A lone histidine, set in a loop among lysines and hydrophobic side chains, marked this site on an archaeal RelE/StbE-family mRNA interferase, the toxin of a type II toxin-antitoxin system. All structures were modeled, and every verdict on binding was a prediction from those models rather than a measurement.

Target: MSFKILLHPKAKEFLEKVDNESKRRFKNKIKELTHHPNKGKRLKYSNFWSLRVGDYRVIYEIDEEKKRVIILFIGHRKSVYDDFSKLF

Starting antibody Fv: VH: QVQLVQSGAEVKKPGASVKVSCRASGYTSGSYDISWVRQAPGQGLEWMGWIGDLLDLTDYSQKLQGRVTMTTDTSTNTVYMELRTLQSDDTAVYYCARLELFSFERGSKGEKDVWGQGTTVTVSS VL: DVVMTQSPLSLPVTLGQPASISCRSSQSLLSSFGINDLNWFQQGPGQSPRRLIYKASERDSGVPDRFSGSGSGTDFTLKISRVEAEDVGVYYCMQTLELPLTFGGGTKVEIK

Structure prediction before any mutation:
């Protein structure tokens, strides 16, 4: 069973700004969630997940019922969780 | 500013296929997500599916699964929608549109929708 | 799929008078972010649709303030405080909470 991948505008903006080599790395890692949505680490006390891509983190949500993964935010590991929390 | 310009009207017989183009201009980046929406004469709007070029993913409405294919040509910033095995009830105006899929945060301004001018497809015997 | 039901289907209105259009969804449109994923579109005669309202109550840029959206969960309303001749057309609600995107059946606003 494969999951549909949806990109939040903030995640899309990030991916548009990185160089082509980095963009390929992110795209390849994110596409792994199509068949392995639980590959990342579940964040404590939340329904959000974090996928590691080098020094960066991809924050996402899994909807098992609708079979979709929503990529919410991408940022550097040192600031990504603080920056993400400011969106909500 | 973003514009979506569609190919011209088509007249088809039952069983044929149609391929409608939607050319995007005014983007400053190479990324775009396009929905296709159709409207039969005197009827409401029906979402057909969407294509996003950043991850090369498509999603089609269940009703049209197996008959529709959406593709991109990044060299011309053009999206194509092909509908196969046409029947008379496929007669409609077909729109391409950039539609916001989710509202993810409070207080943020959503991106403005952009619609093509529509392409009339008539299926008659 | 989320079913969107609009009423009325036809709404004849006198110029300068208010109009009110109802939209009901088969399930709550309140997202996990606490936002109602409900949009309102206007389609003038022979024209492509355009969005008027997003997030149930936020006006798009360039939309006159006589248009207002309200509601939450499953019940939503579009109001036009004083109908003008340019407001003639068909109005659709659309949910963006989940795929497939679904529209209401439309409300035709006409001047009587």
């Amino acid at each position: 069973m494969s999951f549909k991948i949806l990109l939040h505008p903030k995640a899309k903006e990030f991916l548009e700004k990185v160089d082509n080599e980095s963009k390929r790395r992110f795209k390849n890692k994110i596409k792994e969630l199509t068949h392995h949505p639980n590959k990342g680490k579940r964040l404590k006390y939340s329904n959000f997940w974090s996928l590691r891509v080098g020094d960066y983190r991809v924050i996402y949500e899994i909807d098992e019922e609708k079979k979709r993964v929503i990529i919410l935010f991408i940022g550097h590991r040192k600031s990504v969780y603080d920056d993400f929390s400011k969106l909500f | 500013q973003v514009q979506l310009v569609q190919s011209g009207a088509e007249v088809k017989k039952p069983g044929a296929s149609v391929k409608v183009s939607c050319r995007a201009s005014g983007y400053t980046s190479g990324s775009y997500d396009i929905s296709w929406v159709r409207q039969a004469p005197g009827q409401g709007l029906e979402w057909m599916g969407w294509i996003g070029d950043l991850l090369d993913l498509t999603d089609y409405s269940q009703k049209l699964q197996g008959r529709v294919t959406m593709t991109t040509d990044t060299s011309t910033n053009t999206v194509y929608m092909e509908l196969r095995t046409l029947q008379s009830d496929d007669t409609a105006v077909y729109y391409c549109a950039r539609l916001e899929l989710f509202s993810f945060e409070r207080g943020s301004k959503g991106e403005k929708d952009v619609w093509g001018q529509g392409t009339t497809v008539t299926v008659s015997s | 799929d989320v079913v969107m039901t609009q009423s009325p289907l036809s709404l004849p209105v006198t110029l300068g008078q208010p109009a009110s259009i109802s939209c009901r969804s088969s399930q709550s449109l309140l997202s996990s972010f606490g936002i109602n994923d409900l949009n309102w579109f206007q389609q003038g005669p022979g024209q492509s649709p355009r969005r008027l309202i997003y997030k149930a109550s936020e006006r798009d840029s360039g939309v006159p303030d006589r248009f207002s959206g309200s509601g939450s969960g499953t019940d939503f309303t579009l109001k036009i405080s004083r109908v003008e001749a340019e407001d003639v057309g068909v109005y659709y609600c659309m949910q963006t909470l989940e795929l497939p995107l679904t529209f209401g059946g439309g409300t035709k606003v006409e001047i009587k």

Numbering ran sequentially along each chain, not by an antibody scheme. Binder residues carry VH or VL, and all others belong to the target. Each mutant was built on the incumbent, the best design at the time.

VH L55W replaced a CDR-H2 leucine that lay against Ile5, Leu7, Lys27 and Ile30, its backbone hydrogen-bonded to Lys31. The mutant was predicted to bind far more weakly. No reliable pose emerged, perhaps because the indole was too large for this space between strand and helix.

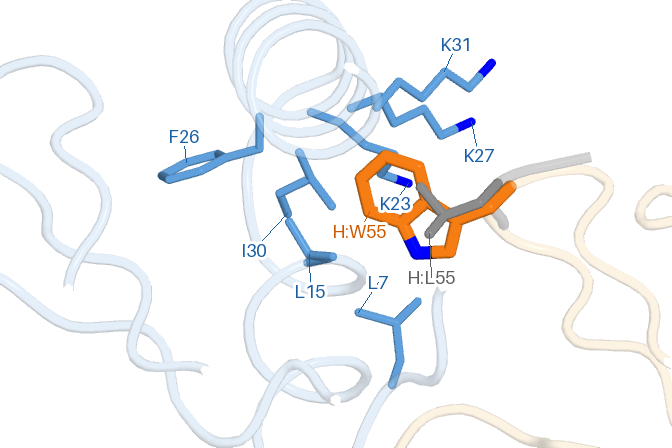
VH L55W, old side chain gray and new orange, with target Leu7, Lys27, Ile30 and Lys31 in blue. Only one of the repeated predictions is pictured each time, with dashes for its possible hydrogen bonds; the discussion ignores those that don't recur across predictions.

Next door, VH L54W altered a leucine touching Leu7, Lys12 and Leu15, with a backbone hydrogen bond to Lys27. It came out behind in the prediction. Again the pose was uncertain, so crowding against the helices was only a guess.

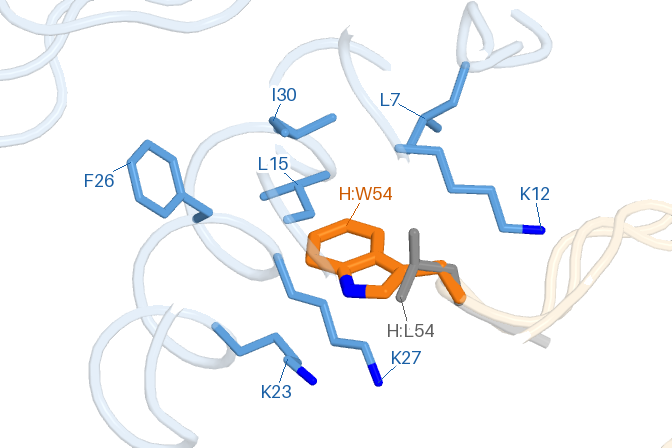
VH L54W beside Leu7, Lys12, Leu15 and Lys27.

VH S31T+F102Y+E105R changed a serine hydrogen-bonded to Glu16, a CDR-H3 phenylalanine resting on Leu6 and Arg68, and a glutamate grazing His8, Lys10 and Leu87. The combination was predicted to be neutral. In a shifted pose, the tyrosine added Ile70, while neither threonine nor arginine held a steady contact. Gains and losses may have canceled.

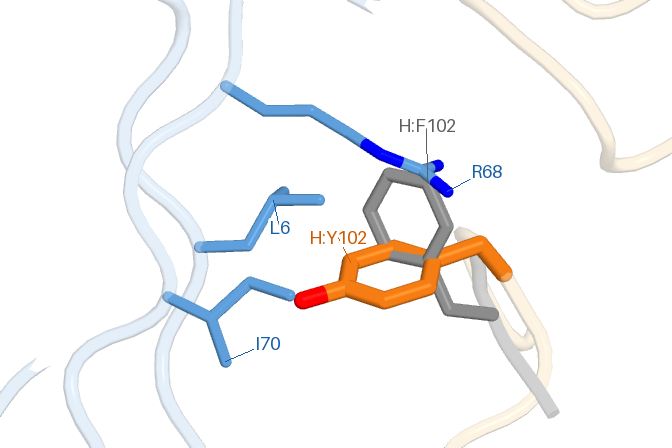
VH F102Y near Leu6, Arg68 and Ile70, with the old binder overlaid on the new pose.

VH E105D shortened that same lightly engaged glutamate. Predicted binding stayed about level. The aspartate only brushed His8, and VH Leu54 slipped off Leu7. Side-chain length seemed to matter little for an acid so peripheral.

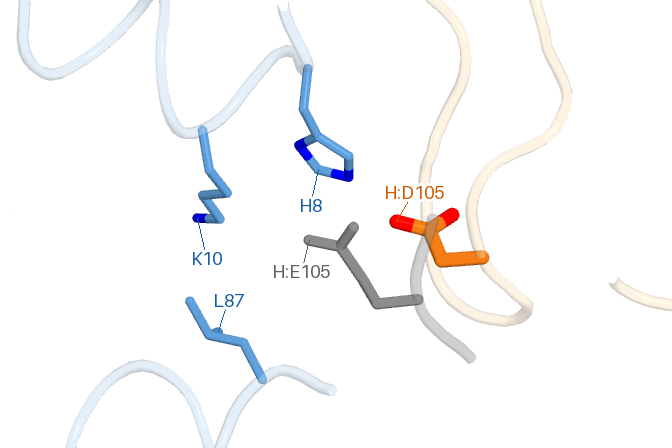
VH E105D near His8, Lys10 and Leu87.

VH D59Y removed a CDR-H2 aspartate that leaned on Lys4 and formed a salt bridge with it. This mutant was predicted to bind more tightly and became the incumbent. The tyrosine lay along Lys4 and hydrogen-bonded to the Ile5 backbone, while VL Leu99 also reached Lys4. Covering the lysine's aliphatic stem and bonding to the strand probably outweighed an exposed ion pair.

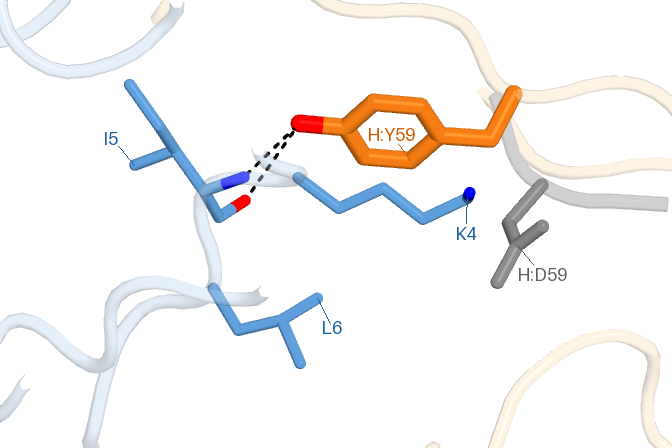
VH D59Y alongside Lys4, Ile5 and Leu6.

VH Y59E put an acid in place of that tyrosine on Lys4 and Ile5. The prediction left it far behind. Glutamate still touched Lys4 but made neither the backbone bond nor a salt bridge, suggesting that opposite charge alone was not enough.

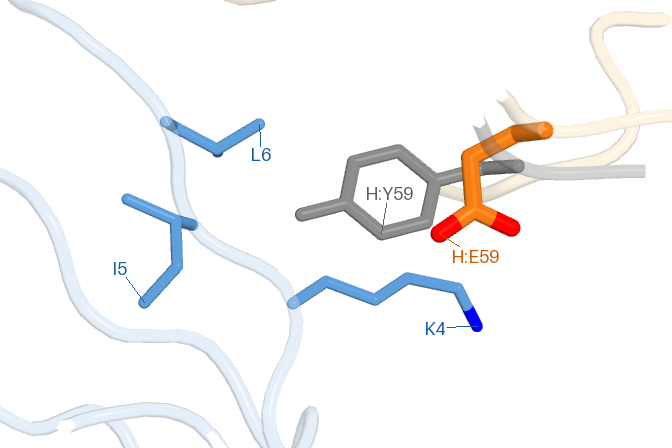
VH Y59E alongside Lys4, Ile5 and Leu6.

In CDR-L3, VL L97N exchanged a leucine that rested on Lys66 and bonded through its backbone to Arg68. The mutation was predicted to be beneficial and was kept. Asparagine preserved the Arg68 bond and added a hydrogen bond to Lys66, a polar loop residue that probably suited an amide better than a hydrocarbon.

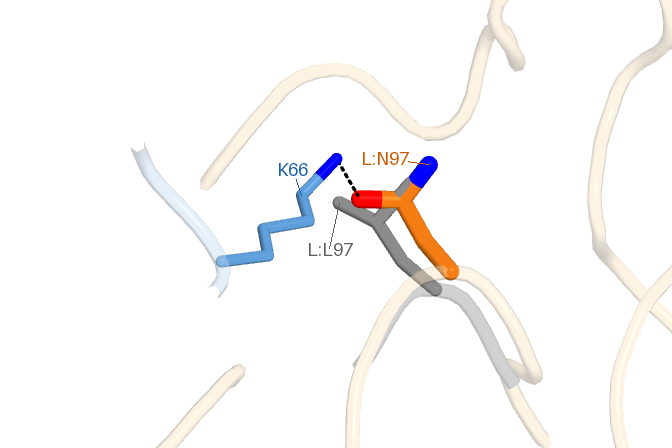
VL L97N next to Lys66.

VH D33K+L55V+S108E replaced an aspartate salt-bridged to Lys12, the leucine on Leu7 and Lys27, and a serine skimming Pro9. Much weaker binding was predicted. The model found no dependable pose. A lysine facing Lys12 could have been repelled, and valine could have fallen short, but the causes could not be separated.

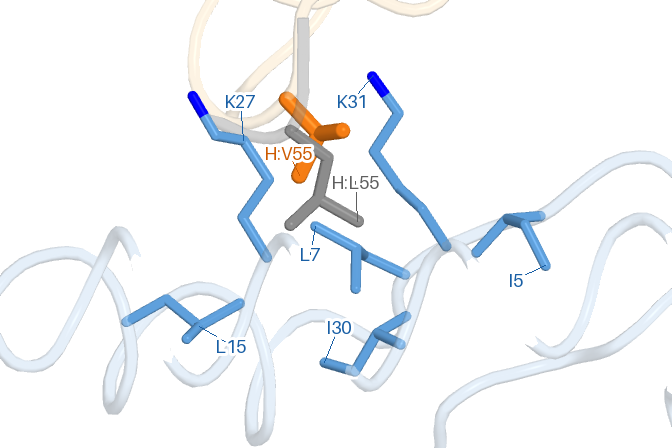
VH L55V overlaid on the earlier design's pose, near Leu7, Lys27 and Ile30.

VH E105N revisited a glutamate that by then had no stable target contact. The mutant came out ahead in the prediction and took over as incumbent. Asparagine made no stable contact either, though VH Ser108 settled on Pro9 and VL Phe33 on Glu61. The contacts offered no direct explanation, and an effect on loop shape was only a possibility.

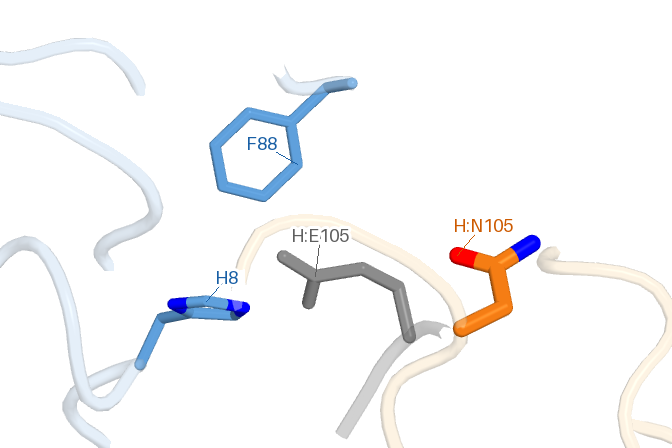
VH E105N near His8 and Phe88.

VH Y59D restored the original aspartate in place of the tyrosine spanning Lys4 and Ile5. The reversion was predicted to be strongly deleterious. The salt bridge returned, but the Ile5 bond vanished, and VH Asp56, Leu101 and Phe102 lost contacts with Lys31, Leu6 and Leu7, respectively. The tyrosine apparently helped seat the wider interface.

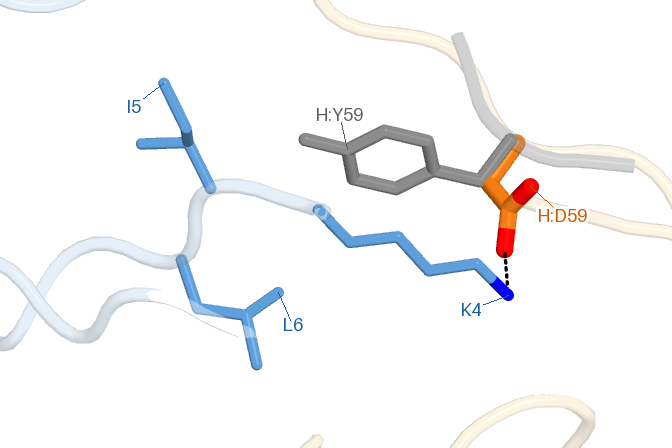
VH Y59D alongside Lys4, Ile5 and Leu6.

VH L54Y changed a leucine now nestled among Leu7, Lys12, Leu15, Glu16 and Lys23. It was predicted to bind much more weakly. Tyrosine gained a hydrogen bond to Glu16 but lost Leu15 and Lys23, and VH Ser31 stopped bonding to Glu16. Taken with the tryptophan mutant, this suggested a recess that fitted leucine better than a large ring.

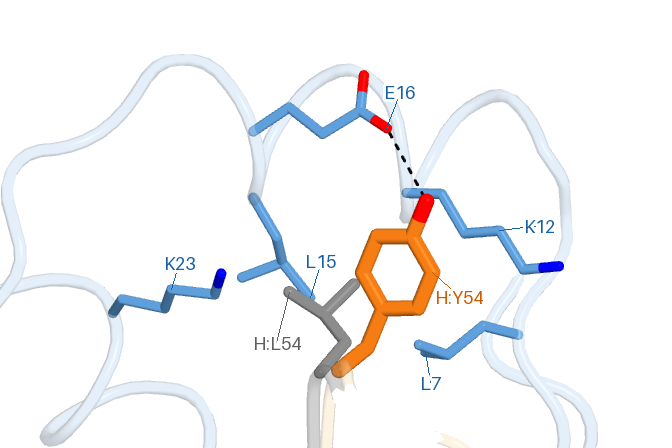
VH L54Y among Leu7, Lys12, Leu15, Glu16 and Lys23.

VH F102W enlarged the ring covering Leu6, Leu7, His8 and Ile70. This mutant fell far behind in the prediction. Tryptophan touched the same residues, and the only loss was a backbone bond from VH Ser31 to Glu16. The contacts did not account for so large a drop, though the indole may have fitted with strain.

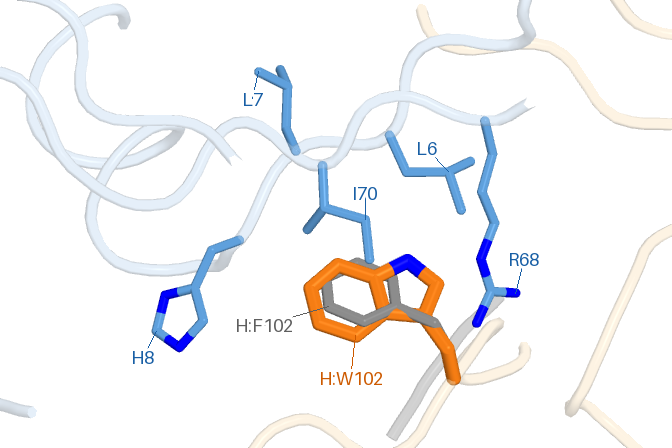
VH F102W against Leu6, Leu7, His8 and Ile70.

VH E111R reversed the charge of a CDR-H3 residue with no lasting target contact. The predicted effect was neutral. Arginine found no partner either, which probably explained the indifference.

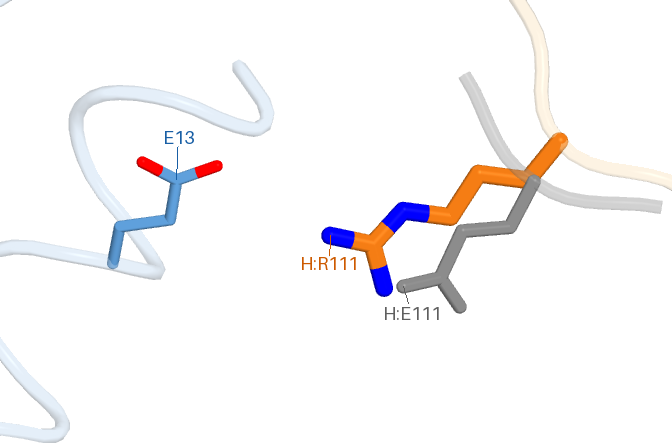
VH E111R near Glu13.

In CDR-H1, VH S29Y replaced a serine that likewise lacked a steady contact. The mutant drew level with the incumbent in the prediction and was not kept. The ring reached Glu16 and Lys17, but touching this charged rim apparently added little.

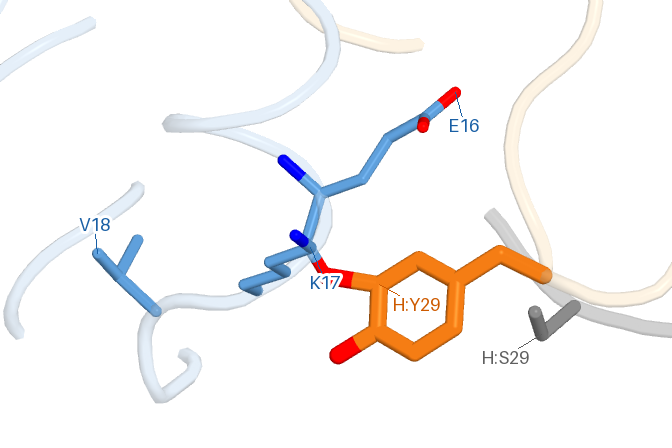
VH S29Y beside Glu16, Lys17 and Val18.

VH F104P+R106L, together with VL E98L, changed a phenylalanine on His8 and Pro9, an arginine that lay on Phe88 and hydrogen-bonded with it and His8, and a glutamate against Lys66. Tighter binding was predicted, and all three mutations were carried forward. VH Pro104 stayed on Pro9 and VL Leu98 on Lys66, while VH Leu106 nestled among His8, Leu72, Phe84, Leu87 and Phe88. VH Asn105 now hydrogen-bonded to His8, and VH Glu111 formed a salt bridge with Lys12. Filling the hydrophobic patch was a plausible reason, as was a stiffer loop, but no mutation was tested alone.

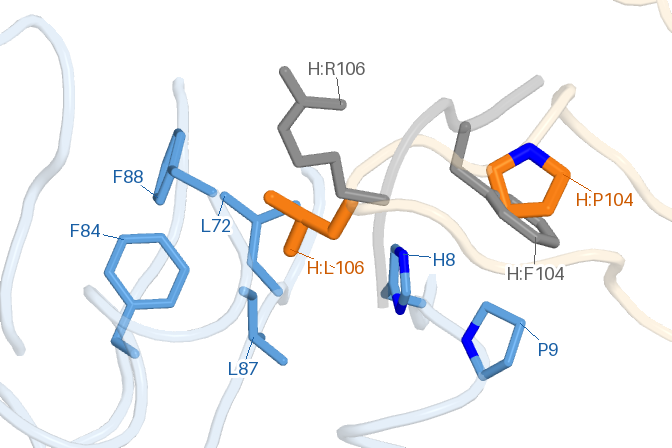
VH R106L and F104P with His8, Pro9, Leu72, Phe84, Leu87 and Phe88.

VH L55F+D56N+Y59W altered the leucine on Leu7 and Lys27, an aspartate salt-bridged to Lys27, and the tyrosine on Lys4 and Ile5. The set was predicted to be highly deleterious. No credible pose was found. Extra bulk, the lost charge and the missing hydroxyl could each have contributed.

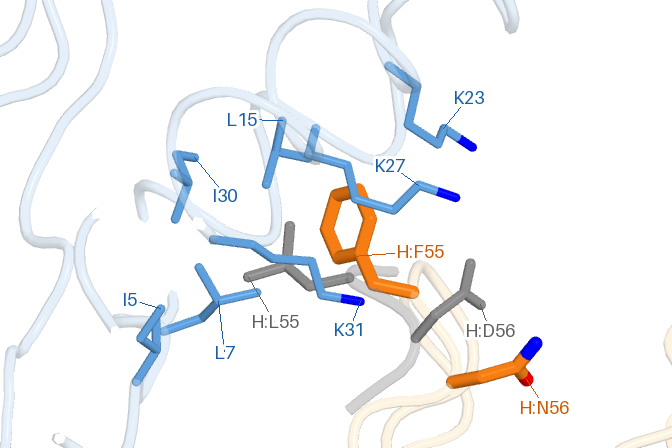
VH L55F and D56N overlaid on the earlier design's pose, near Leu7, Lys27 and Lys31.

VH Y59N+L106K, together with VL L99I, replaced that tyrosine, the leucine in the Phe84 patch, and a leucine against Lys4. The mutant came out far behind in the prediction. The pose moved, leaving the lysine without a steady contact and the asparagine and isoleucine only grazing the strands. A charge was probably ill-suited to the hydrophobic patch, although the other mutations could have shared the blame.

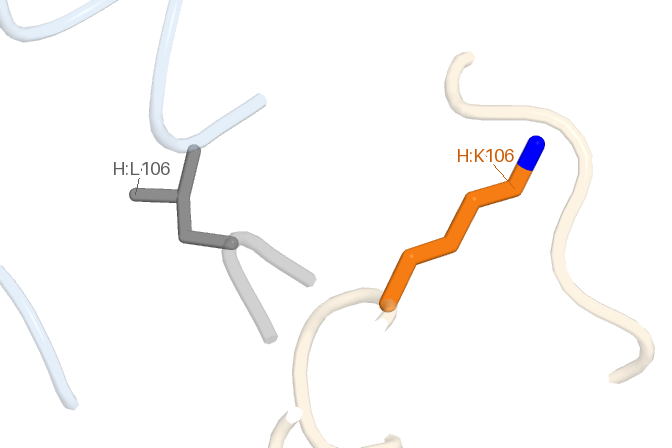
VH L106K with the old binder overlaid on the new pose, and no target residue close enough to draw.

The best design overall carried VH D59Y+F104P+E105N+R106L and VL L97N+E98L. It was predicted to bind far more tightly than the starting Fv, with a confidently modeled interface.

Final design: VH: QVQLVQSGAEVKKPGASVKVSCRASGYTSGSYDISWVRQAPGQGLEWMGWIGDLLDLTYYSQKLQGRVTMTTDTSTNTVYMELRTLQSDDTAVYYCARLELFSPNLGSKGEKDVWGQGTTVTVSS VL: DVVMTQSPLSLPVTLGQPASISCRSSQSLLSSFGINDLNWFQQGPGQSPRRLIYKASERDSGVPDRFSGSGSGTDFTLKISRVEAEDVGVYYCMQTNLLPLTFGGGTKVEIK

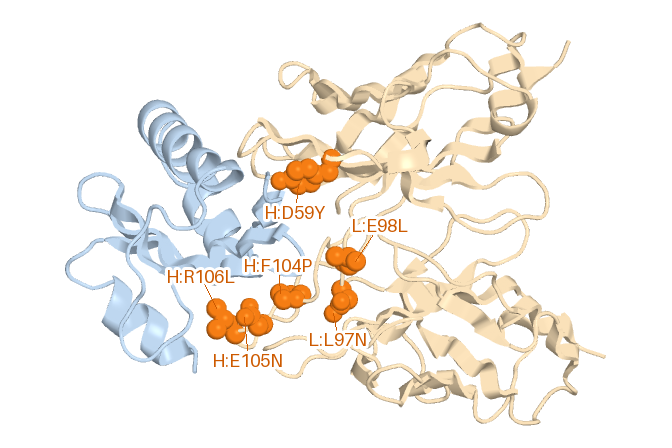
The final complex, target pale blue and binder pale orange, with side chains that differ from the start as orange spheres.

The predictions favored a binder that covered the strand from Lys4 to Leu7 with closely fitted side chains. These were tyrosine at VH 59, reaching the Ile5 backbone, leucines at VH 54 and 55 between strand and helices, and phenylalanine at VH 102 over Leu6 and Ile70. Leucine at VH 106 appeared to suit the patch around Phe84, though it arrived with other mutations. At the edges, asparagine was favored at VL 97, facing Lys66, and at VH 105, near His8. VH Asp33 and Asp56 paired with Lys12 and Lys27, but their value was never isolated.

The predictions argued against large rings at VH 54 and 55, tryptophan at VH 102, acids at VH 59 and, less certainly, lysine at VH 33 or 106. Extra bulk at VH 29 and charge reversal at VH 111 brought no predicted gain.